# Minibinder variants against Vibrio DNA polymerase III subunit psi

The target is the psi subunit of Vibrio DNA polymerase III.

Target sequence: MSNASFLQEMQIDQWQLRHPERLEGVSVATVALPEQCRLLLLSPVQPNQEEVAFLTKVLGSFSLTIDDAFFLSPEHLNRVELTHAEWVWFCQCPPSELEDVKVLHSPALSLVESETEHKRALWKQIKSYE

Starting binder, the first template: SRKERRRRAKRLLRILEKEEKELLEELEEYKKQGVFEFGSPGQEVFNELMEVNDQFILVFTFLILN

Folding the sequences together gives this model.
Amino acid sequence: MSNASFLQEMQIDQWQLRHPERLEGVSVATVALPEQCRLLLLSPVQPNQEEVAFLTKVLGSFSLTIDDAFFLSPEHLNRVELTHAEWVWFCQCPPSELEDVKVLHSPALSLVESETEHKRALWKQIKSYE
Amino acid sequence: SRKERRRRAKRLLRILEKEEKELLEELEEYKKQGVFEFGSPGQEVFNELMEVNDQFILVFTFLILN
Repeated sequence: MSNASFLQEMQIDQWQLRHPERLEGVSVATVALPEQCRLLLLSPVQPNQEEVAFLTKVLGSFSLTIDDAFFLSPEHLNRVELTHAEWVWFCQCPPSELEDVKVLHSPALSLVESETEHKRALWKQIKSYE
Repeated sequence: SRKERRRRAKRLLRILEKEEKELLEELEEYKKQGVFEFGSPGQEVFNELMEVNDQFILVFTFLILN
């Protein structure tokens, strides 16, 4: 019997899995991000090859490379330690305020790539930290 | 039954703990190889670790509430 079938039989829905902090008495362990991670990309969807190519170009514009970035689903943000992260980019998800990091917000990478207005909005945010 | 569901949940926690340990060991190996980065094999193991951890929390919460 698969784990998904067992969880359904236990009458626990997927919403609870996405919001474990709302479950009373549950402790959440954290996992370290890569040591080289200076920018954390939060997105509900992991970028595809074309989106990574665009992301790489954007990162270059403020002196980062793709090796400085790491992907994470936003529902797992409370599961990681932001040890060396300097930037958190809320992509296609609501931004939140975080201490000691520079915050960026945008729609999906594909929309930023295709729409000049989204590029300008992102650039303005990046420049606000200079 | 409630008793049977609890027995199955405890068994599943042991399975998930074993899977988590194996994924952490694999992640450490990828870190040593320098392939723990964006979109790398280490990223894939990290993503899987998050999913296993999600399942563990859900099953553990079931045991606490029932």

Every structure and binding outcome here is predicted by computation, and none is measured.

## F38L and M50F

With F38L and M50F, the mutant is predicted to bind far more weakly. In the template, binder loop residue F38 fills a hydrophobic pocket that includes target L41, L55, I66 and F71, while binder M50, on helix 2, meets target V31 and H76. The mutant cannot be placed reliably, and either replacement could be responsible.

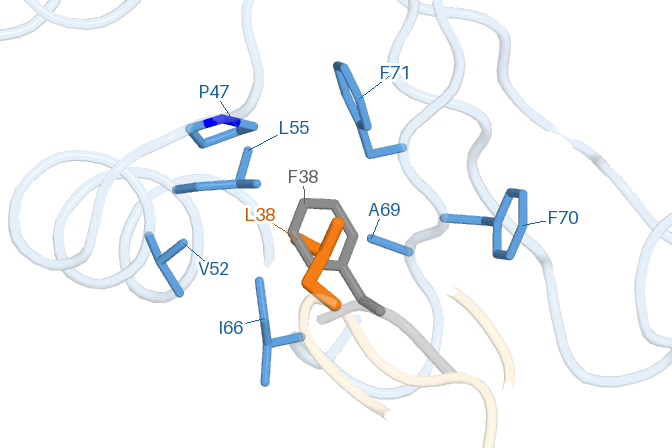
F38L near target P47, L55, I66 and F71, with the old side chain gray, the new one orange and target residues blue. Here and below, any dashes link polar atoms that lie close in one sampled model; the description keeps to bonds found in a majority of the models.

## F38Y and D54V

Pairing F38Y with D54V greatly reduces predicted binding and leaves the pose uncertain. Tyrosine would bring a hydroxyl into the hydrophobic pocket. On helix 2, valine cannot keep the salt bridge to target R79 or the hydrogen bond to target H76.

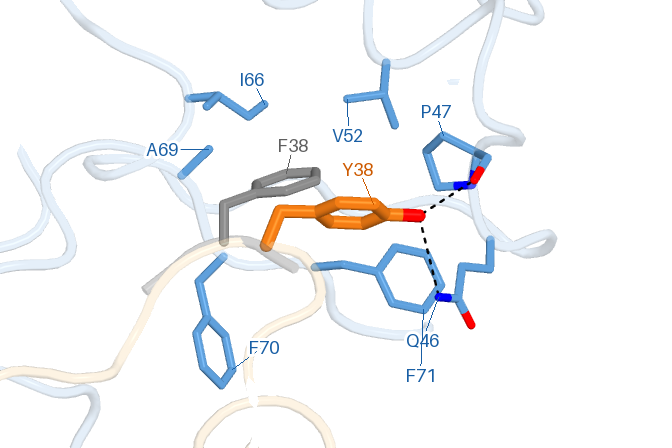
F38Y among target P47, I66, F70 and F71.

## M50E and L58V

M50E with L58V is predicted to weaken binding. No dependable complex emerges, but glutamate would put charge beside target V31, and valine may fall short of target I12 and Q16, which binder L58 reaches from helix 2.

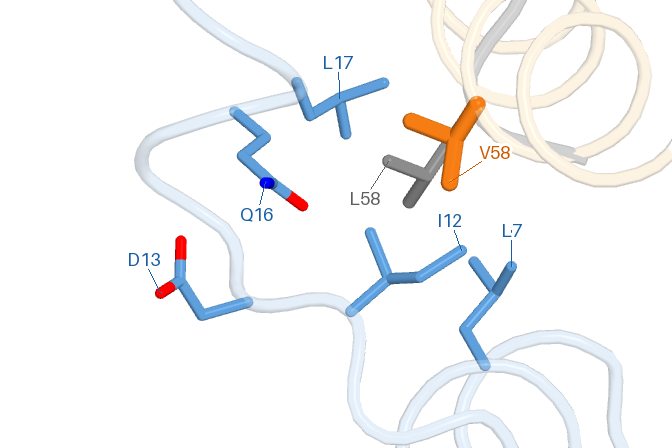
L58V overlaid on the template pose, near target L7, I12 and Q16.

## F62W

F62W leaves predicted binding about the same. Near the end of helix 2, the larger ring keeps target I12 and trades target M10 for W15, which binder L58 also picks up. The exchange appears even, and the template keeps F62.

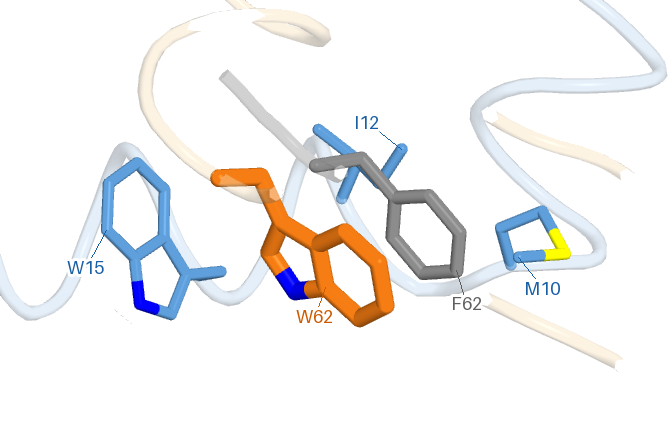
F62W beside target M10, I12 and W15.

## R8H

Predicted binding is essentially unchanged by R8H. On helix 1, histidine retains the contact with target F6 and adds target M1. Contacts gained and lost elsewhere bring no net benefit, so the replacement is not kept.

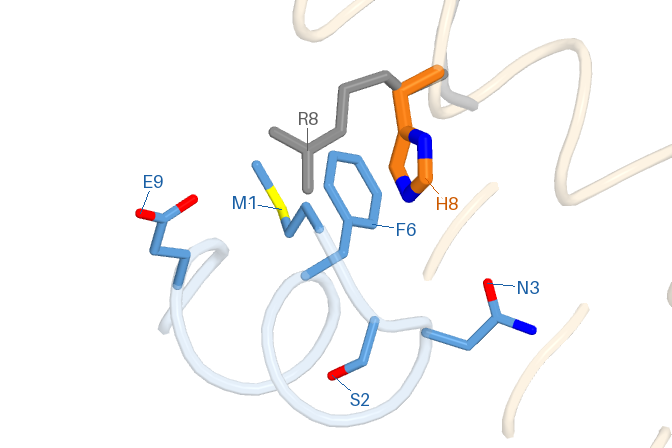
R8H near target M1, F6 and E9.

## M50H

The M50H mutant is predicted to bind much worse and has no well-defined pose. The space by target V31 and H76 probably suits flexible, nonpolar methionine better than a rigid, polar ring.

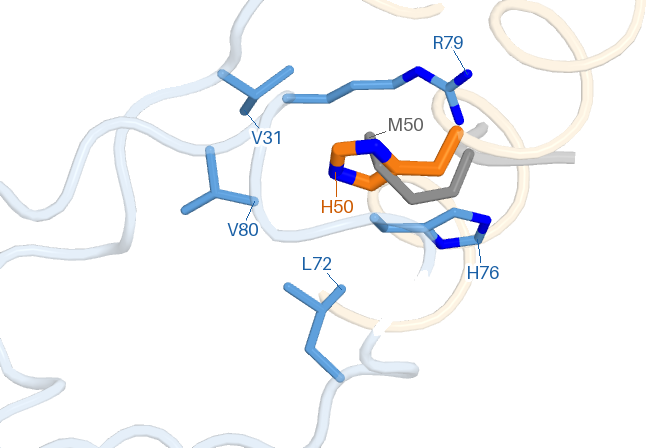
M50H among target V31, L72, H76 and R79.

## N47W and N53E

Together, N47W and N53E are predicted to diminish binding sharply. The two helix 2 asparagines hydrogen-bond to target Q46 and R79, respectively. Tryptophan may crowd the first site, but without a trustworthy pose the cause stays open.

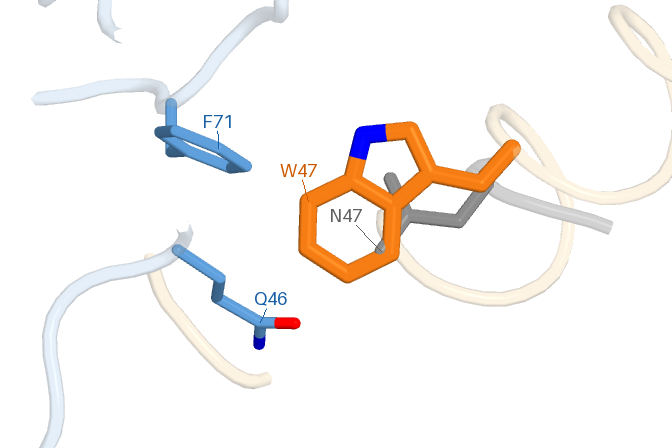
N47W beside target Q46 and F71.

## Q43Y

Q43Y is predicted to weaken binding greatly. From helix 2, binder Q43 lies against target F70 and F71 and hydrogen-bonds to the latter's backbone. The mutant's placement is unresolved, but bulky tyrosine probably cannot reproduce the amide's geometry.

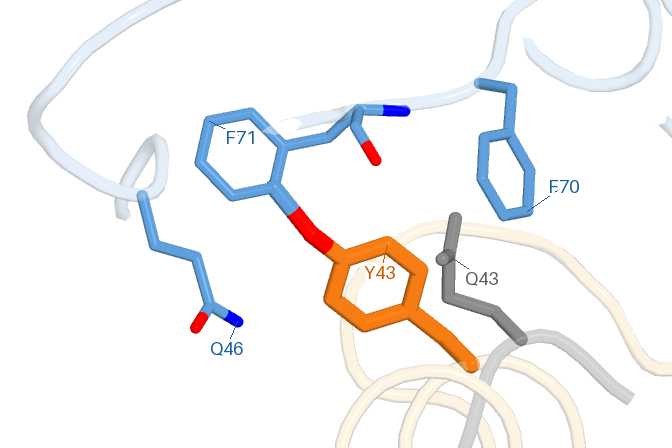
Q43Y near target Q46, F70 and F71.

## Q43L and M50D

Predicted binding is much reduced with Q43L and M50D, and no convincing complex forms. Leucine's side chain cannot hydrogen-bond to the target F71 backbone, while aspartate puts a short, charged group where methionine meets target V31.

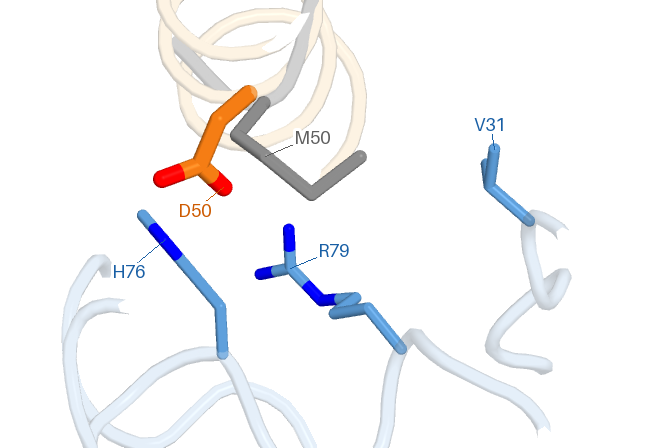
M50D overlaid on the template pose, near target V31, H76 and R79.

## Q43S and L58F

The mutant carrying Q43S and L58F is predicted to bind far worse. Serine may be too short to reach the target F71 backbone, and phenylalanine may crowd target I12 and Q16. The pose is too uncertain to check either idea.

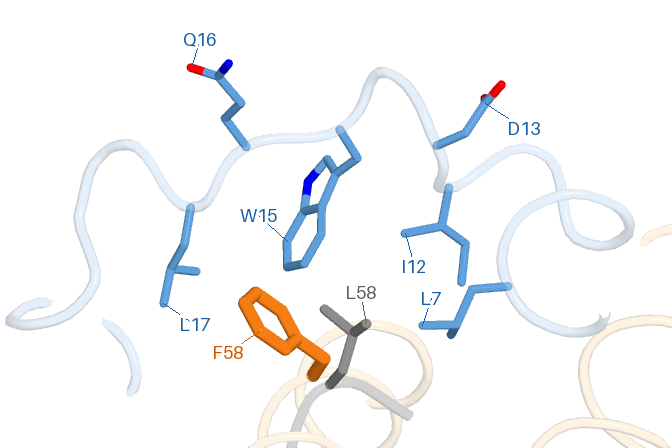
L58F among target L7, I12, W15 and Q16.

## L16V and F36P

L16V plus F36P is predicted to diminish binding, with no settled pose. Binder L16, on helix 1, only grazes target N3. Binder loop residue F36 rests against target L33, P34 and F70, and its backbone hydrogen-bonds to target Q36. Proline would remove the aromatic surface and could distort the loop, though its effect is not isolated.

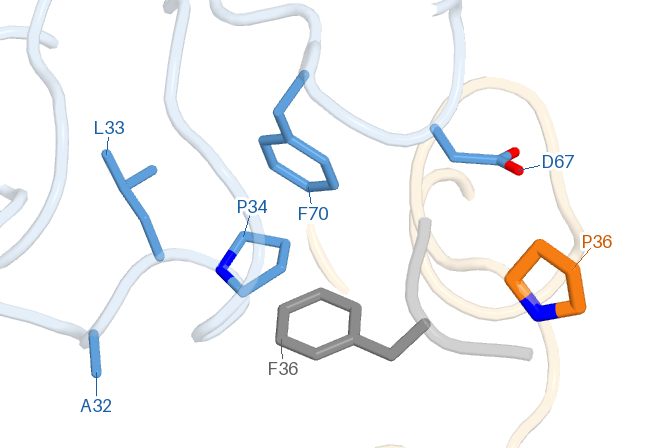
F36P overlaid on the template pose, near target L33, P34 and F70.

## M50V and L58F

Combining M50V and L58F gives a mutant predicted to bind much more weakly. Its orientation is unclear. Valine may lack methionine's reach toward target V31 and H76, and the added bulk by target I12 remains another possible cause.

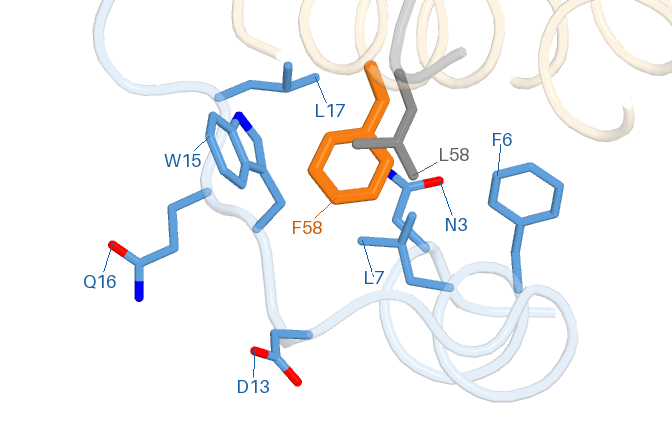
L58F near target F6, L7, W15 and Q16.

## F46I and D54N

F46I and D54N sharply reduce predicted binding, leaving no reliable pose. On helix 2, binder F46 spans target V31, F70 and L72, a patch isoleucine may cover poorly. Asparagine at binder position 54 gives up the charge that pairs with target R79.

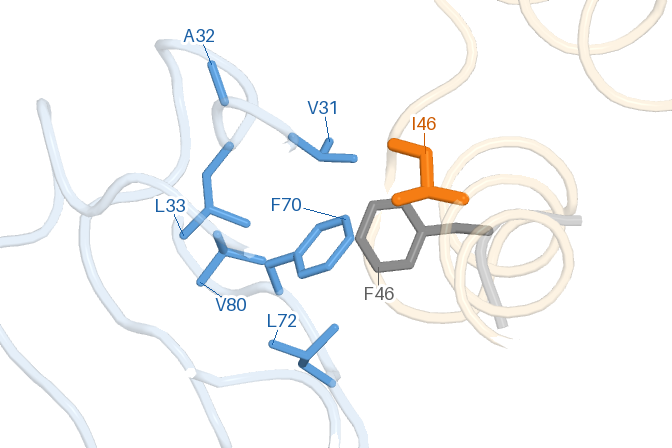
F46I among target V31, F70, L72 and V80.

## L12N and D54N

With L12N and D54N, the mutant is predicted to bind worse, and its contacts cannot be assigned. A polar amide replaces the helix 1 leucine lying against target F6, and the salt bridge to target R79 is again ruled out. Either could contribute.

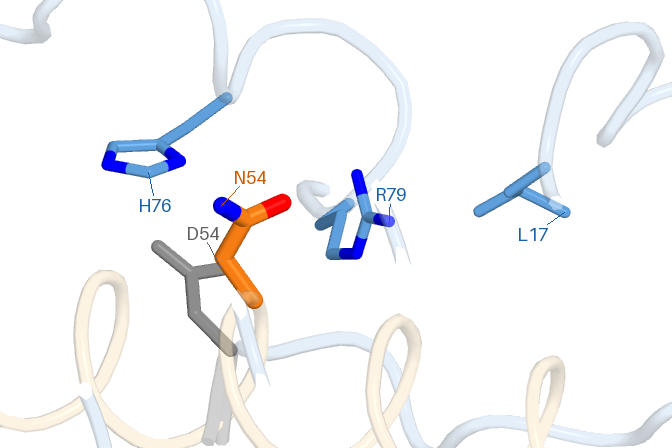
D54N beside target L17, H76 and R79.

## F38K and L58E

F38K with L58E is predicted to weaken binding severely and yields no credible complex. Lysine would enter the pocket around target L55 and F71, and glutamate would face target I12. Burying these charges is probably costly.

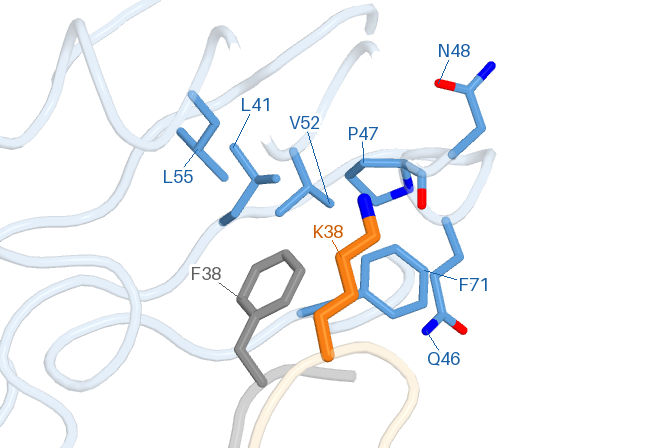
F38K overlaid on the template pose, near target L41, P47, L55 and F71.

## F60R

F60R is predicted to boost binding greatly, and this mutant becomes the template. The helix 2 phenylalanine has no consistent target partner, whereas arginine brushes the target loop at G25, V26 and S27. Binder F46 also gains target V80, and binder L58 gains target M10. A polar side chain may suit this edge of the interface, though such light contacts do not fully explain the gain.

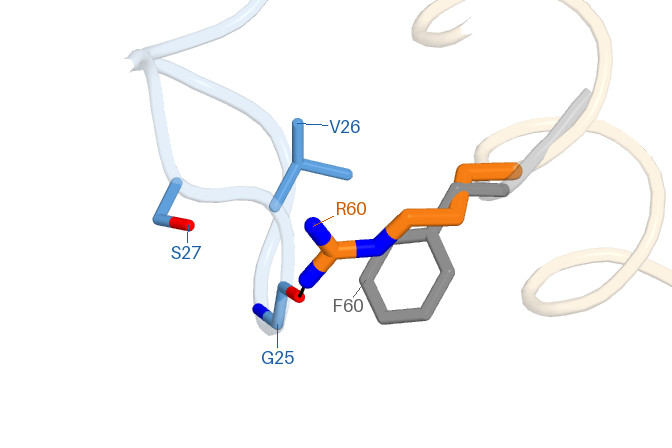
F60R beside target G25, V26 and S27.

## F36M and Q43W

Against the new template, F36M with Q43W is predicted to bind far more weakly. The pose is indeterminate. Methionine lacks the ring that meets target L33, P34 and F70, and tryptophan probably cannot preserve glutamine's hydrogen bond to the target F71 backbone.

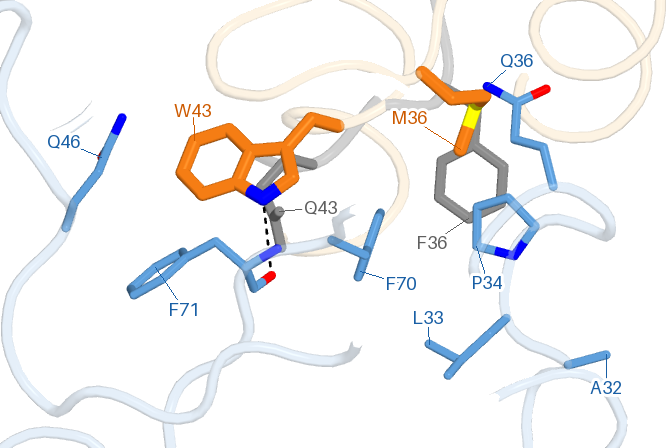
F36M and Q43W near target L33, P34, F70 and F71.

## E37S and F38I

Predicted binding is improved by E37S and F38I, and both enter the template. Serine touches target D67, removing the likely repulsion between that residue and glutamate. Isoleucine loses target L41, P47 and L55 but keeps target I66, A69, F70 and F71, and its backbone now hydrogen-bonds to that of A69. Binder K31 also reaches target P34. Charge relief, backbone pairing or both may account for the gain.

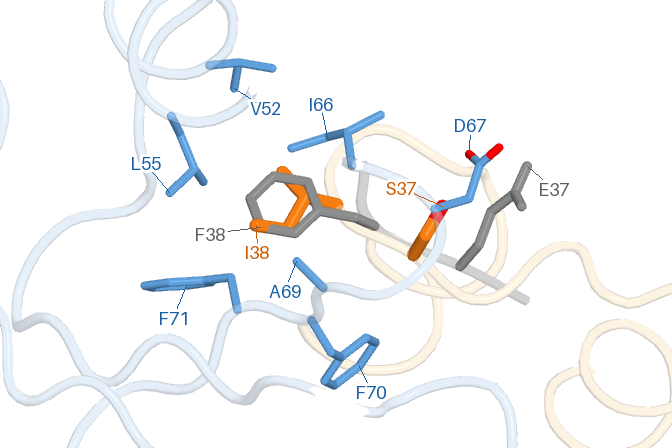
E37S and F38I near target I66, D67, A69 and F71.

## V35K and F56I

The mutant with V35K and F56I is predicted to bind more tightly, and both replacements are kept. In the loop, lysine only skims target Q36, as valine does. On helix 2, isoleucine meets target V28, whereas phenylalanine has no steady partner. Binder N53 trades its hydrogen bond to target R79 for contact with target V28, and binder L12 and L27 gain target L7 and V31, respectively. Added nonpolar packing may help, but neither replacement is tested alone.

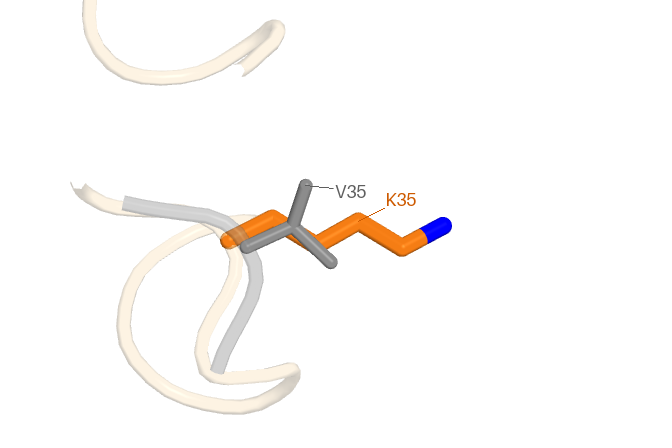
V35K, with no target residue close enough to be drawn.

## The resulting design

The best design carries V35K, E37S, F38I, F56I and F60R, and is predicted to bind far better than the start. In its confidently modelled interface, binder R60 lies against target V26 and hydrogen-bonds to the backbone of target S27.

Final sequence: SRKERRRRAKRLLRILEKEEKELLEELEEYKKQGKFSIGSPGQEVFNELMEVNDQIILVRTFLILN

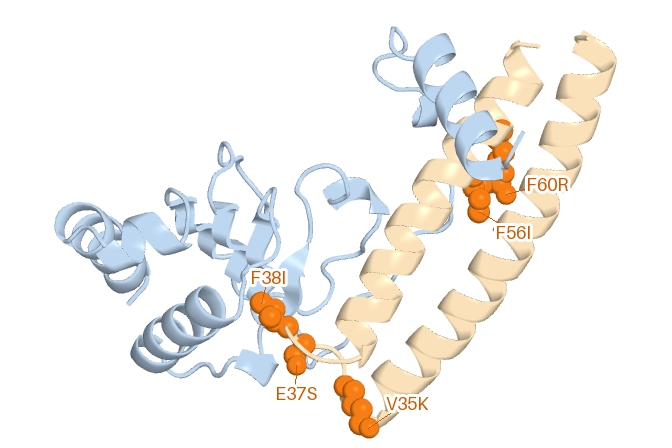
The whole final complex, with the target pale blue, the binder pale orange and side chains that differ from the start as orange spheres.

## What this target wants from a binder

The predictions favor nonpolar cover over and around the target strand from A69 to L72, supplied by binder F36, I38 and F46. Position 38 need not be aromatic, at least beside a small, neutral residue at 37 facing target D67. Single replacements support keeping binder Q43, whose amide reaches the target F71 backbone, and flexible binder M50, beside target H76. Every mutant altering either is predicted to bind worse.

Paired replacements suggest, less firmly, keeping binder D54 opposite target R79, binder N47 by target Q46, and binder L12 and L58 against the target's N-terminal region. Along the target loop from G25 to V28, the predictions favor arginine at binder position 60 and, tested together with K35, isoleucine at 56. They disfavor large rings at binder position 43, histidine at 50 and, probably, charges at the hydrophobic contacts made by positions 38, 50 and 58.